A minibinder for a Clostridium sigma-70 region 4 protein

The target is an RNA polymerase sigma-70 region 4 domain-containing protein from Clostridium.

Target sequence: MNKKEFDKINEVESFLYNYKSIKLAIENLKMELATMDEPSISAIQYKECTGKTNKFNSDVENKILQKELLESRIKHMETKIKQIDKALSILPDIEREIIQYRYIEGKNYYEFTYKIYKSERQARRLKNKALQKIVIVFFGIE

Starting binder sequence: SKFNYYFQKFLKMSVKNPKEAAEEIIREIKEDGADDEDVKRLASSIAKLFGDDEIVKIGKKILEQ

Predicted complex (target, then binder):
């Protein structure tokens, strides 16, 4: 496995290990976004402000930009979660179960291999097959 | 691994200054002895997750120090 392929596997592992943390971060960002959606002076009232370019207009523009940046972050994070979910959905059941135990739940092999009737060697082999398939989903390789 | 610890730490940080938070985390993992590839991977992963390619440049800048 060359360095570029090794780096792709490491990236996949990193996102899988952090799956739950990313989902929690999305929830926290959505709560912050909700506070930015509180009722305010209508857009019509802002248009009725006839002042030239000034501090008030700059502050409104900054608020709009901050909201759009937060929305963009949430969208990118949700896209990553959907990408992981799609990758897991295409795996054979045994491979998906191993990925869930090893990465999503953060378990060591001795903690779950007896439940799936596999040796650690067998579980590692199945995990590696799963990771290769997930790389294809993340990076779009045909 | 050091990557997972610092990535999770970043996810828990305030969103007020996401670039500043990313820079702090990337400096911390480098000072904790991570090799250049782990530092690059951390910067790239944060950038991809948040859709902010400037974070890759921050990682590169830190590695040049």
């Amino acid at each position: 496995m060359n360095k570029k392929e090794f780096d792709k596997i490491n990236e996949v592992e990193s996102f899988l290990y952090n799956y739950k943390s990313i989902k929690l971060a999305i929830e926290n960002l959505k709560m912050e976004l909700a506070t930015m959606d509180e009722p305010s002076i209508s857009a019509i009232q802002y248009k009725e402000c006839t002042g030239k370019t000034n501090k008030f207009n700059s502050d409104v523009e900054n608020k709009i930009l901050q909201k759009e940046l937060l929305e963009s972050r949430i969208k990118h994070m949700e896209t990553k979660i959907k990408q992981i979910d799609k990758a897991l959905s295409i795996l054979p059941d045994i491979e998906r179960e191993i990925i869930q135990y090893r990465y999503i739940e953060g378990k060591n092999y001795y903690e779950f291999t007896y439940k799936i009737y596999k040796s650690e060697r067998q579980a590692r082999r199945l995990k590696n097959k799963a990771l290769q398939k997930i790389v294809i989903v993340f990076f779009g390789i045909e | 691994s050091k990557f997972n610890y610092y990535f999770q730490k970043f996810l828990k940080m305030s969103v007020k200054n996401p670039k500043e938070a990313a820079e702090e985390i990337i400096r911390e993992i480098k000072e904790d002895g991570a090799d250049d590839e782990d530092v690059k991977r951390l910067a790239s992963s944060i950038a991809k997750l948040f859709g902010d390619d400037e974070i890759v440049k921050i990682g590169k800048k830190i590695l040049e120090q």

All structures and binding effects described here are predicted by computation, and none is measured.

Step 1. The first replacement is R41→N, in helix 3 of the binder, where the arginine lies against target N10 and hydrogen-bonds to target S14. The change is predicted to be neutral. The shorter asparagine gives up those contacts and only grazes target D7, which suggests that they contribute little. The starting design remains the parent sequence, the best so far and the one on which the next step builds.

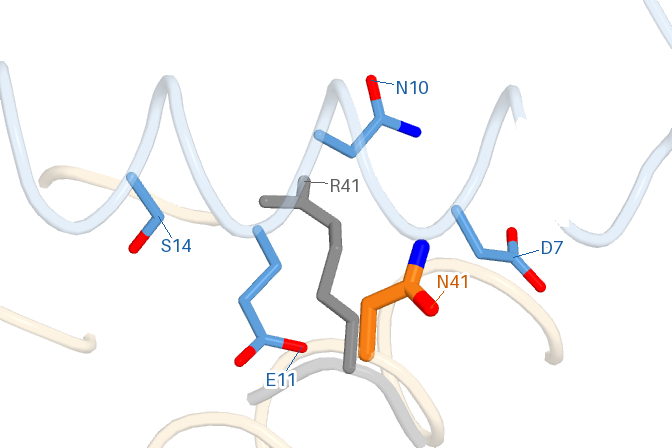
R41→N near target D7, N10, E11 and S14, with the old side chain in gray, the new one in orange and target residues in blue. Here and below, any dashes link polar atoms that lie close in one sampled model; the text goes by what most predictions agree on, which may be fewer bonds.

Step 2. L11→E and R41→K are made together. Binder L11, in helix 1, rests on target S21, I22 and A25, while R41 reaches target N10 and S14. The pair is predicted to be deleterious and is dropped. The variant has no reliable modelled placement on the target. Burying a charge against I22 and A25 is a plausible cause, especially as position 41 tolerates asparagine, but neither replacement is tested alone.

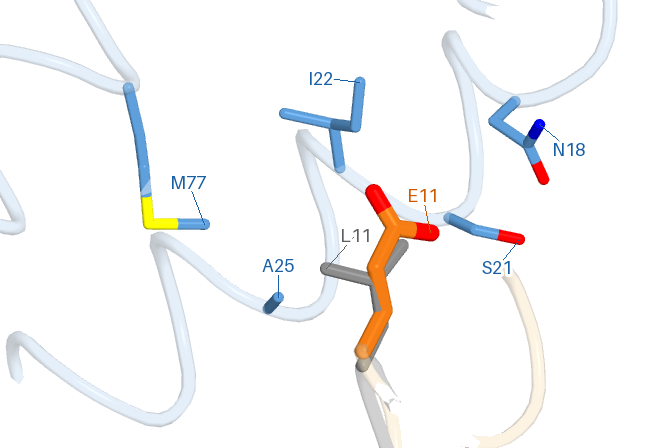
L11→E laid onto the earlier design's pose, with target N18, S21, I22, A25 and M77.

Step 3. K48→R exchanges one basic residue for another in binder helix 3, where the lysine lies along target E11 and forms a salt bridge with it. The predicted effect is neutral, so the lysine stays. Arginine preserves the bridge and also touches target F139, while binder R41 pairs with target D7. Either positive side chain appears to satisfy E11, and the added contacts bring no clear gain.

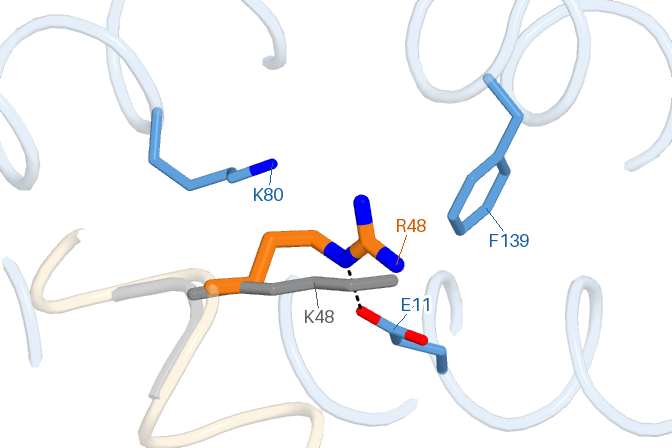
K48→R with target E11, K80 and F139.

Step 4. R41→L and L49→I both alter binder helix 3. R41 meets target N10 and S14, and L49 nestles among target F15, I22, M77 and K80. Together they are predicted to be deleterious, and the parent sequence is retained. No dependable binding arrangement emerges. Isoleucine branches closer to the backbone than leucine and may fit this largely nonpolar site poorly, although the replacement at 41 could share the blame.

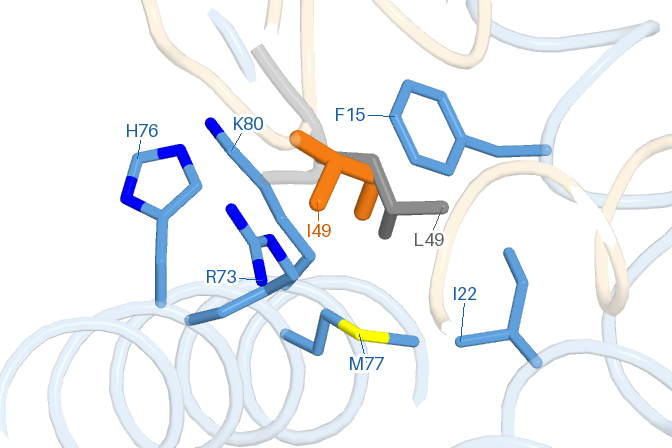
L49→I with target F15, I22, R73, H76, M77 and K80.

Step 5. K12→F places an aromatic ring in binder helix 1, at a position where lysine makes no lasting contact with the target. This is predicted to be beneficial, and the variant becomes the parent sequence. The phenylalanine settles on target L24 and A25. It probably helps by covering nonpolar surface next to the patch that binder L11 already occupies.

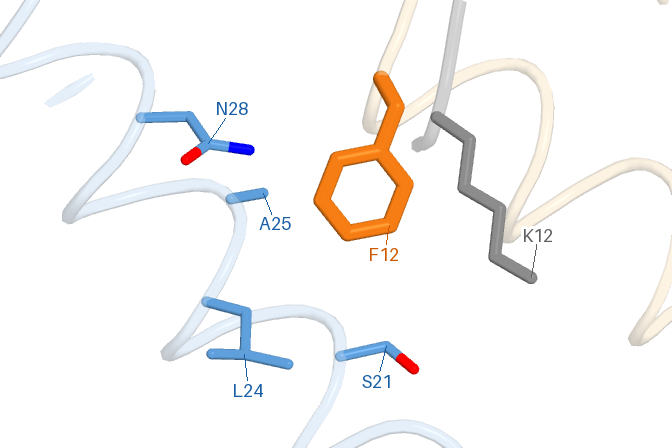
K12→F with target S21, L24, A25 and N28.

Step 6. Near the start of binder helix 1, N4→H replaces an asparagine that hydrogen-bonds to target N18. The replacement is predicted to be deleterious and is not kept. Histidine leans on target Y17 instead. Binder Q8 also moves its hydrogen bond from target N18 to S21, which binder F12 now touches. Leaving the N18 amide without these partners may account for the cost.

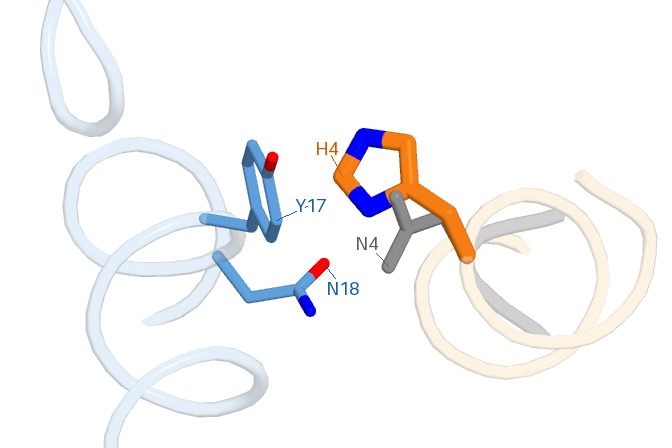
N4→H with target Y17 and N18.

Step 7. F7→L changes a helix 1 residue of the binder whose ring sits against target F15, N18 and I22. The prediction is strongly deleterious, and F7 stays. The variant cannot be placed on the target with confidence. Since leucine is also hydrophobic, the likely lesson is that this site needs the size and flat shape of the ring as well as its nonpolar character.

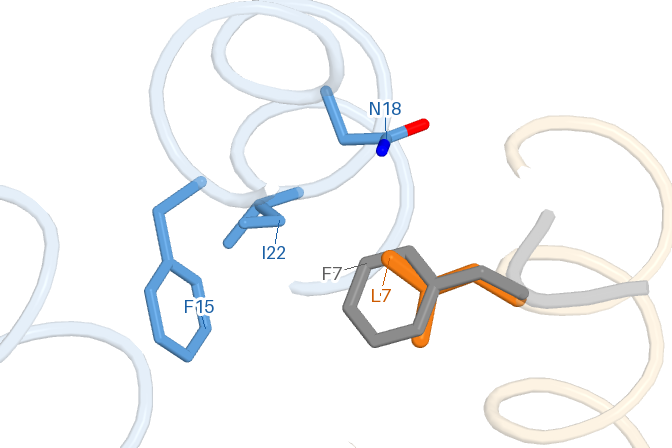
F7→L laid onto the earlier design's pose, with target F15, N18 and I22.

Step 8. L11→F enlarges the binder side chain that covers target S21, I22 and A25. It is predicted to be deleterious, so leucine is retained. The ring keeps those contacts and extends to target M77, and binder R41 touches target D7, but binder F7 loses contact with target I22. The extra bulk may disturb the fit of F7, one helical turn away. Reaching more of the target need not mean fitting it better.

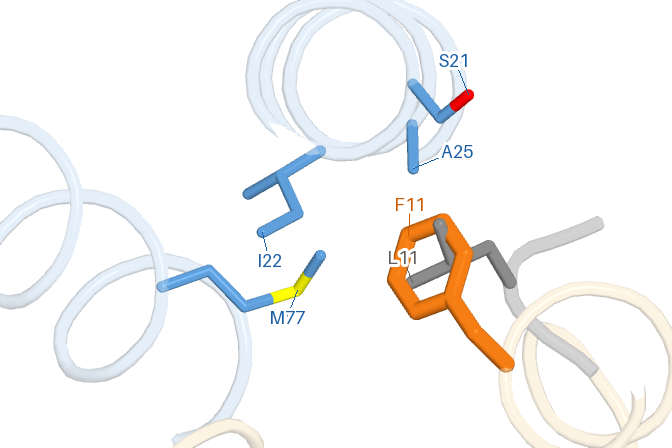
L11→F with target S21, I22, A25 and M77.

Step 9. In the loop after binder helix 1, S14→R replaces a serine that only brushes target R73. A deleterious effect is predicted, and the parent sequence stands. The arginine finds no stable partner on the target, and neighboring binder V15 comes away from target L29. A long, positive side chain may unsettle the loop or be repelled by R73, though the contacts do not establish either explanation.

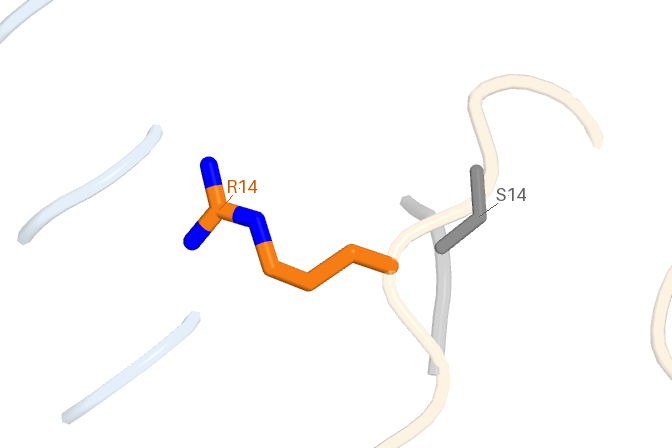
S14→R, with no target residue close enough to be drawn.

Step 10. V15→F and K16→S alter the same binder loop. V15 touches target L29, E32 and L70, and its backbone hydrogen-bonds to target R73, while K16 skims target Q66. The combination is predicted to be neutral and is not carried forward. F15 of the binder now lies on target R73, and S16 grazes target Q66 and L69. In helix 3, binder S44 hydrogen-bonds to target E11 and binder S45 touches target F15, but binder L49 leaves target I22. The gains and losses seem to cancel.

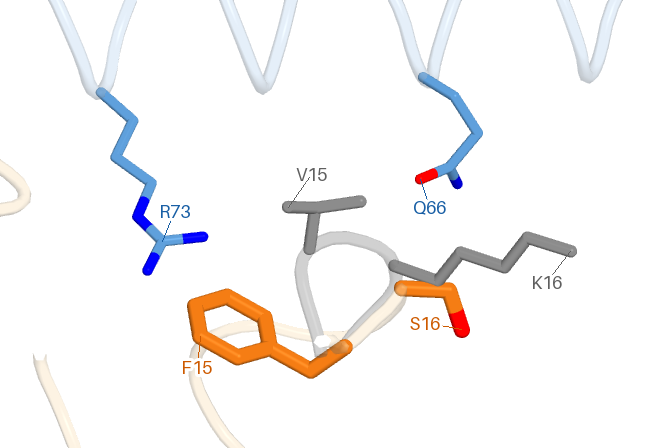
V15→F and K16→S near target Q66 and R73, with the old binder laid onto the new pose.

Step 11. P18→Q, in binder helix 2, is combined with A43→L in helix 3. The proline rests against target R73, and the alanine has no regular target contact. The pair is predicted to be strongly beneficial, and both enter the parent sequence. Q18 hydrogen-bonds to R73, and binder D52 gains a salt bridge to the same arginine. Binder Q8 bonds to target S21, and binder V15 trades target L29 for L69. Giving R73 polar partners is an appealing explanation. However, L43, which still lacks a steady target contact, could help by stabilizing the binder's fold, so neither replacement can take sole credit.

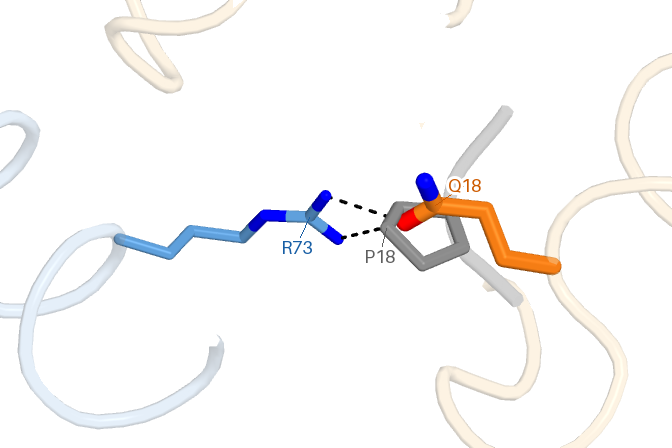
P18→Q with target R73.

Step 12. G51→S adds a small side chain in the loop after binder helix 3, where glycine makes only a glancing contact with target H76. Here the prediction is neutral, and glycine stays. Serine sits against H76, while binder L11 loses contact with target A25. There seems to be room for a small side chain, but no net reward for it.

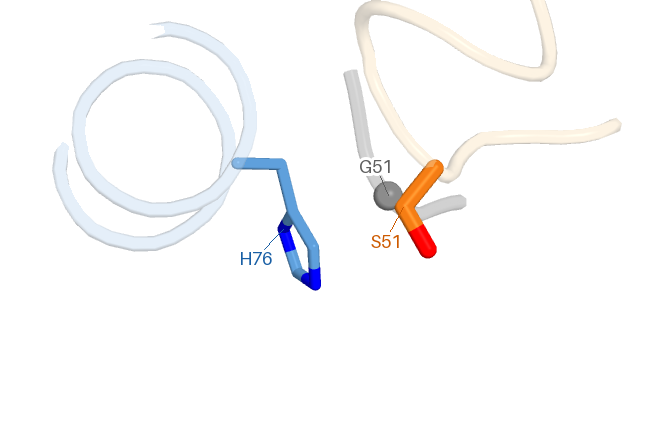
G51→S with target H76.

Step 13. N4→H returns, now in a parent sequence carrying Q18 and L43, where binder N4 still hydrogen-bonds to target N18. This time it is predicted to be neutral, and it is not adopted. Histidine again lies on target Y17, and binder F3 loses contact with target S14. Unlike in step 6, binder Q8 loses no hydrogen bond. The cost of giving up N4 may therefore depend on how the surrounding contacts hold up.

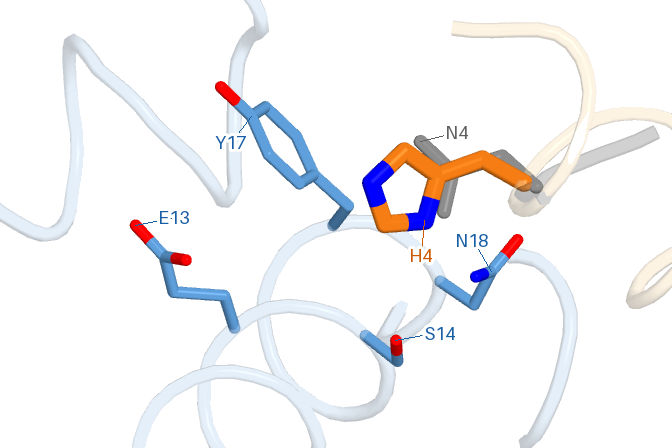
N4→H with target E13, S14, Y17 and N18.

Step 14. F3→Y and F50→A replace phenylalanines in binder helices 1 and 3. F3 touches target S14, and F50 lies across target R73 and M77. This variant is predicted to be deleterious and is set aside. Y3 keeps its contact, but A50 scarcely reaches R73. The salt bridge from binder D52 to R73 disappears, as does the contact of binder L11 with target A25. Binder M13 gains a backbone hydrogen bond to R73, binder R41 touches target N10, and binder E37 comes near the like-charged target D7. Removing the ring at 50 is the likelier cause, though it is not isolated.

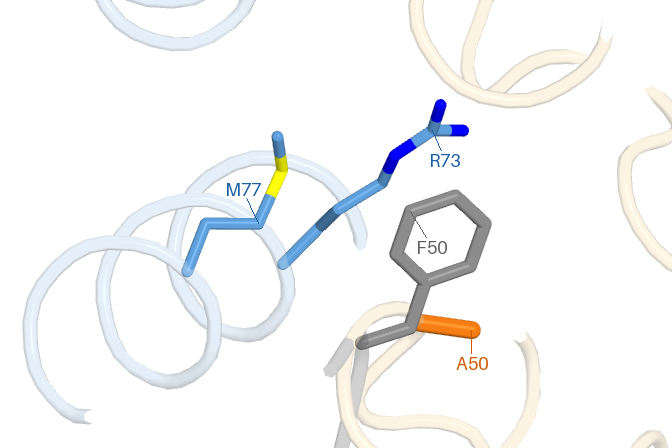
F50→A with target R73 and M77.

Step 15. K16→E reverses a charge in the loop after binder helix 1, where lysine has only a faint contact with target Q66. The reversal is predicted to be beneficial and joins the parent sequence. The backbones of binder V15 and E16 now hydrogen-bond to target E32, the backbone of binder L49 bonds to target H76, and binder D52 touches target L69. Helix 1 gives up contacts from F3 to target S14, F7 to target I22 and Q8 to target S21. Charge attraction to E32 cannot explain the gain, because it and E16 are both negative. A better seating of the loop backbone may outweigh their repulsion.

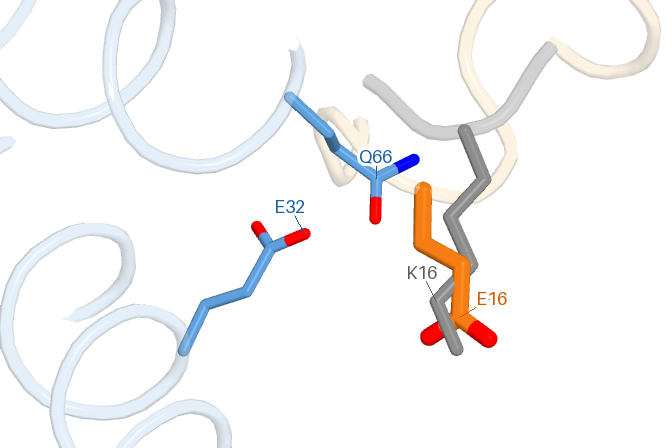
K16→E with target E32 and Q66.

Step 16. F12→D puts a short acidic side chain in binder helix 1, in place of the ring covering target S21, L24 and A25. The replacement is predicted to be deleterious, and F12 is kept. Aspartate makes no persistent target contact. Binder Q8 switches its hydrogen bond from target N18 to S21, and the loop's backbone bonds to target E32 are lost, although binder F7 regains target I22 and binder V15 regains target L69. As with the original lysine, a charged residue seems unable to use this nonpolar patch.

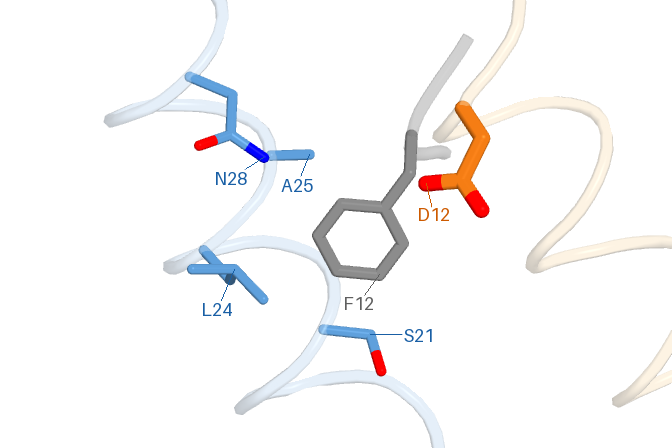
F12→D with target S21, L24, A25 and N28.

The best design overall is the one from step 15, carrying K12→F, K16→E, P18→Q and A43→L. Its interface is modelled with confidence, and it is predicted to be a large improvement on the starting design.

Final binder sequence: SKFNYYFQKFLFMSVENQKEAAEEIIREIKEDGADDEDVKRLLSSIAKLFGDDEIVKIGKKILEQ

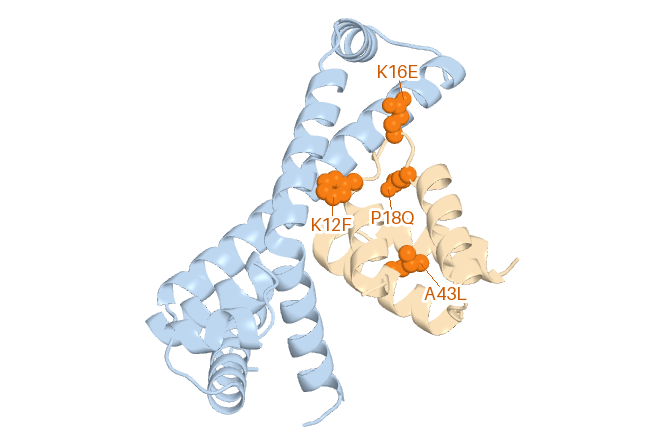
The final complex, with the target in pale blue, the binder in pale orange and side chains that differ from the start as orange spheres.

For this target, the predictions favor a well-fitted hydrophobic face on binder helix 1: an aromatic ring at 7 against target F15 and N18, leucine at 11 on target I22 and A25, and phenylalanine at 12 over target L24 and A25. In helix 3, they favor keeping L49 and F50 around target M77, although the evidence for both comes from paired replacements.

Around these residues, the favored design supplies polar partners. Binder N4 and Q8 meet target N18, a basic residue at 48 meets target E11, and binder Q18 and D52 meet target R73, with Q18 supported only in combination with L43. Glutamate is preferred to lysine at 16, where the loop backbone bonds to target E32. Binder positions 41 and 51 appear more forgiving.

The predictions argue against shrinking F7 to leucine, enlarging L11 to phenylalanine, placing a charge at 12 or putting arginine at binder position 14. Less certainly, they also discourage a charge at 11, isoleucine at 49 and loss of the ring at 50.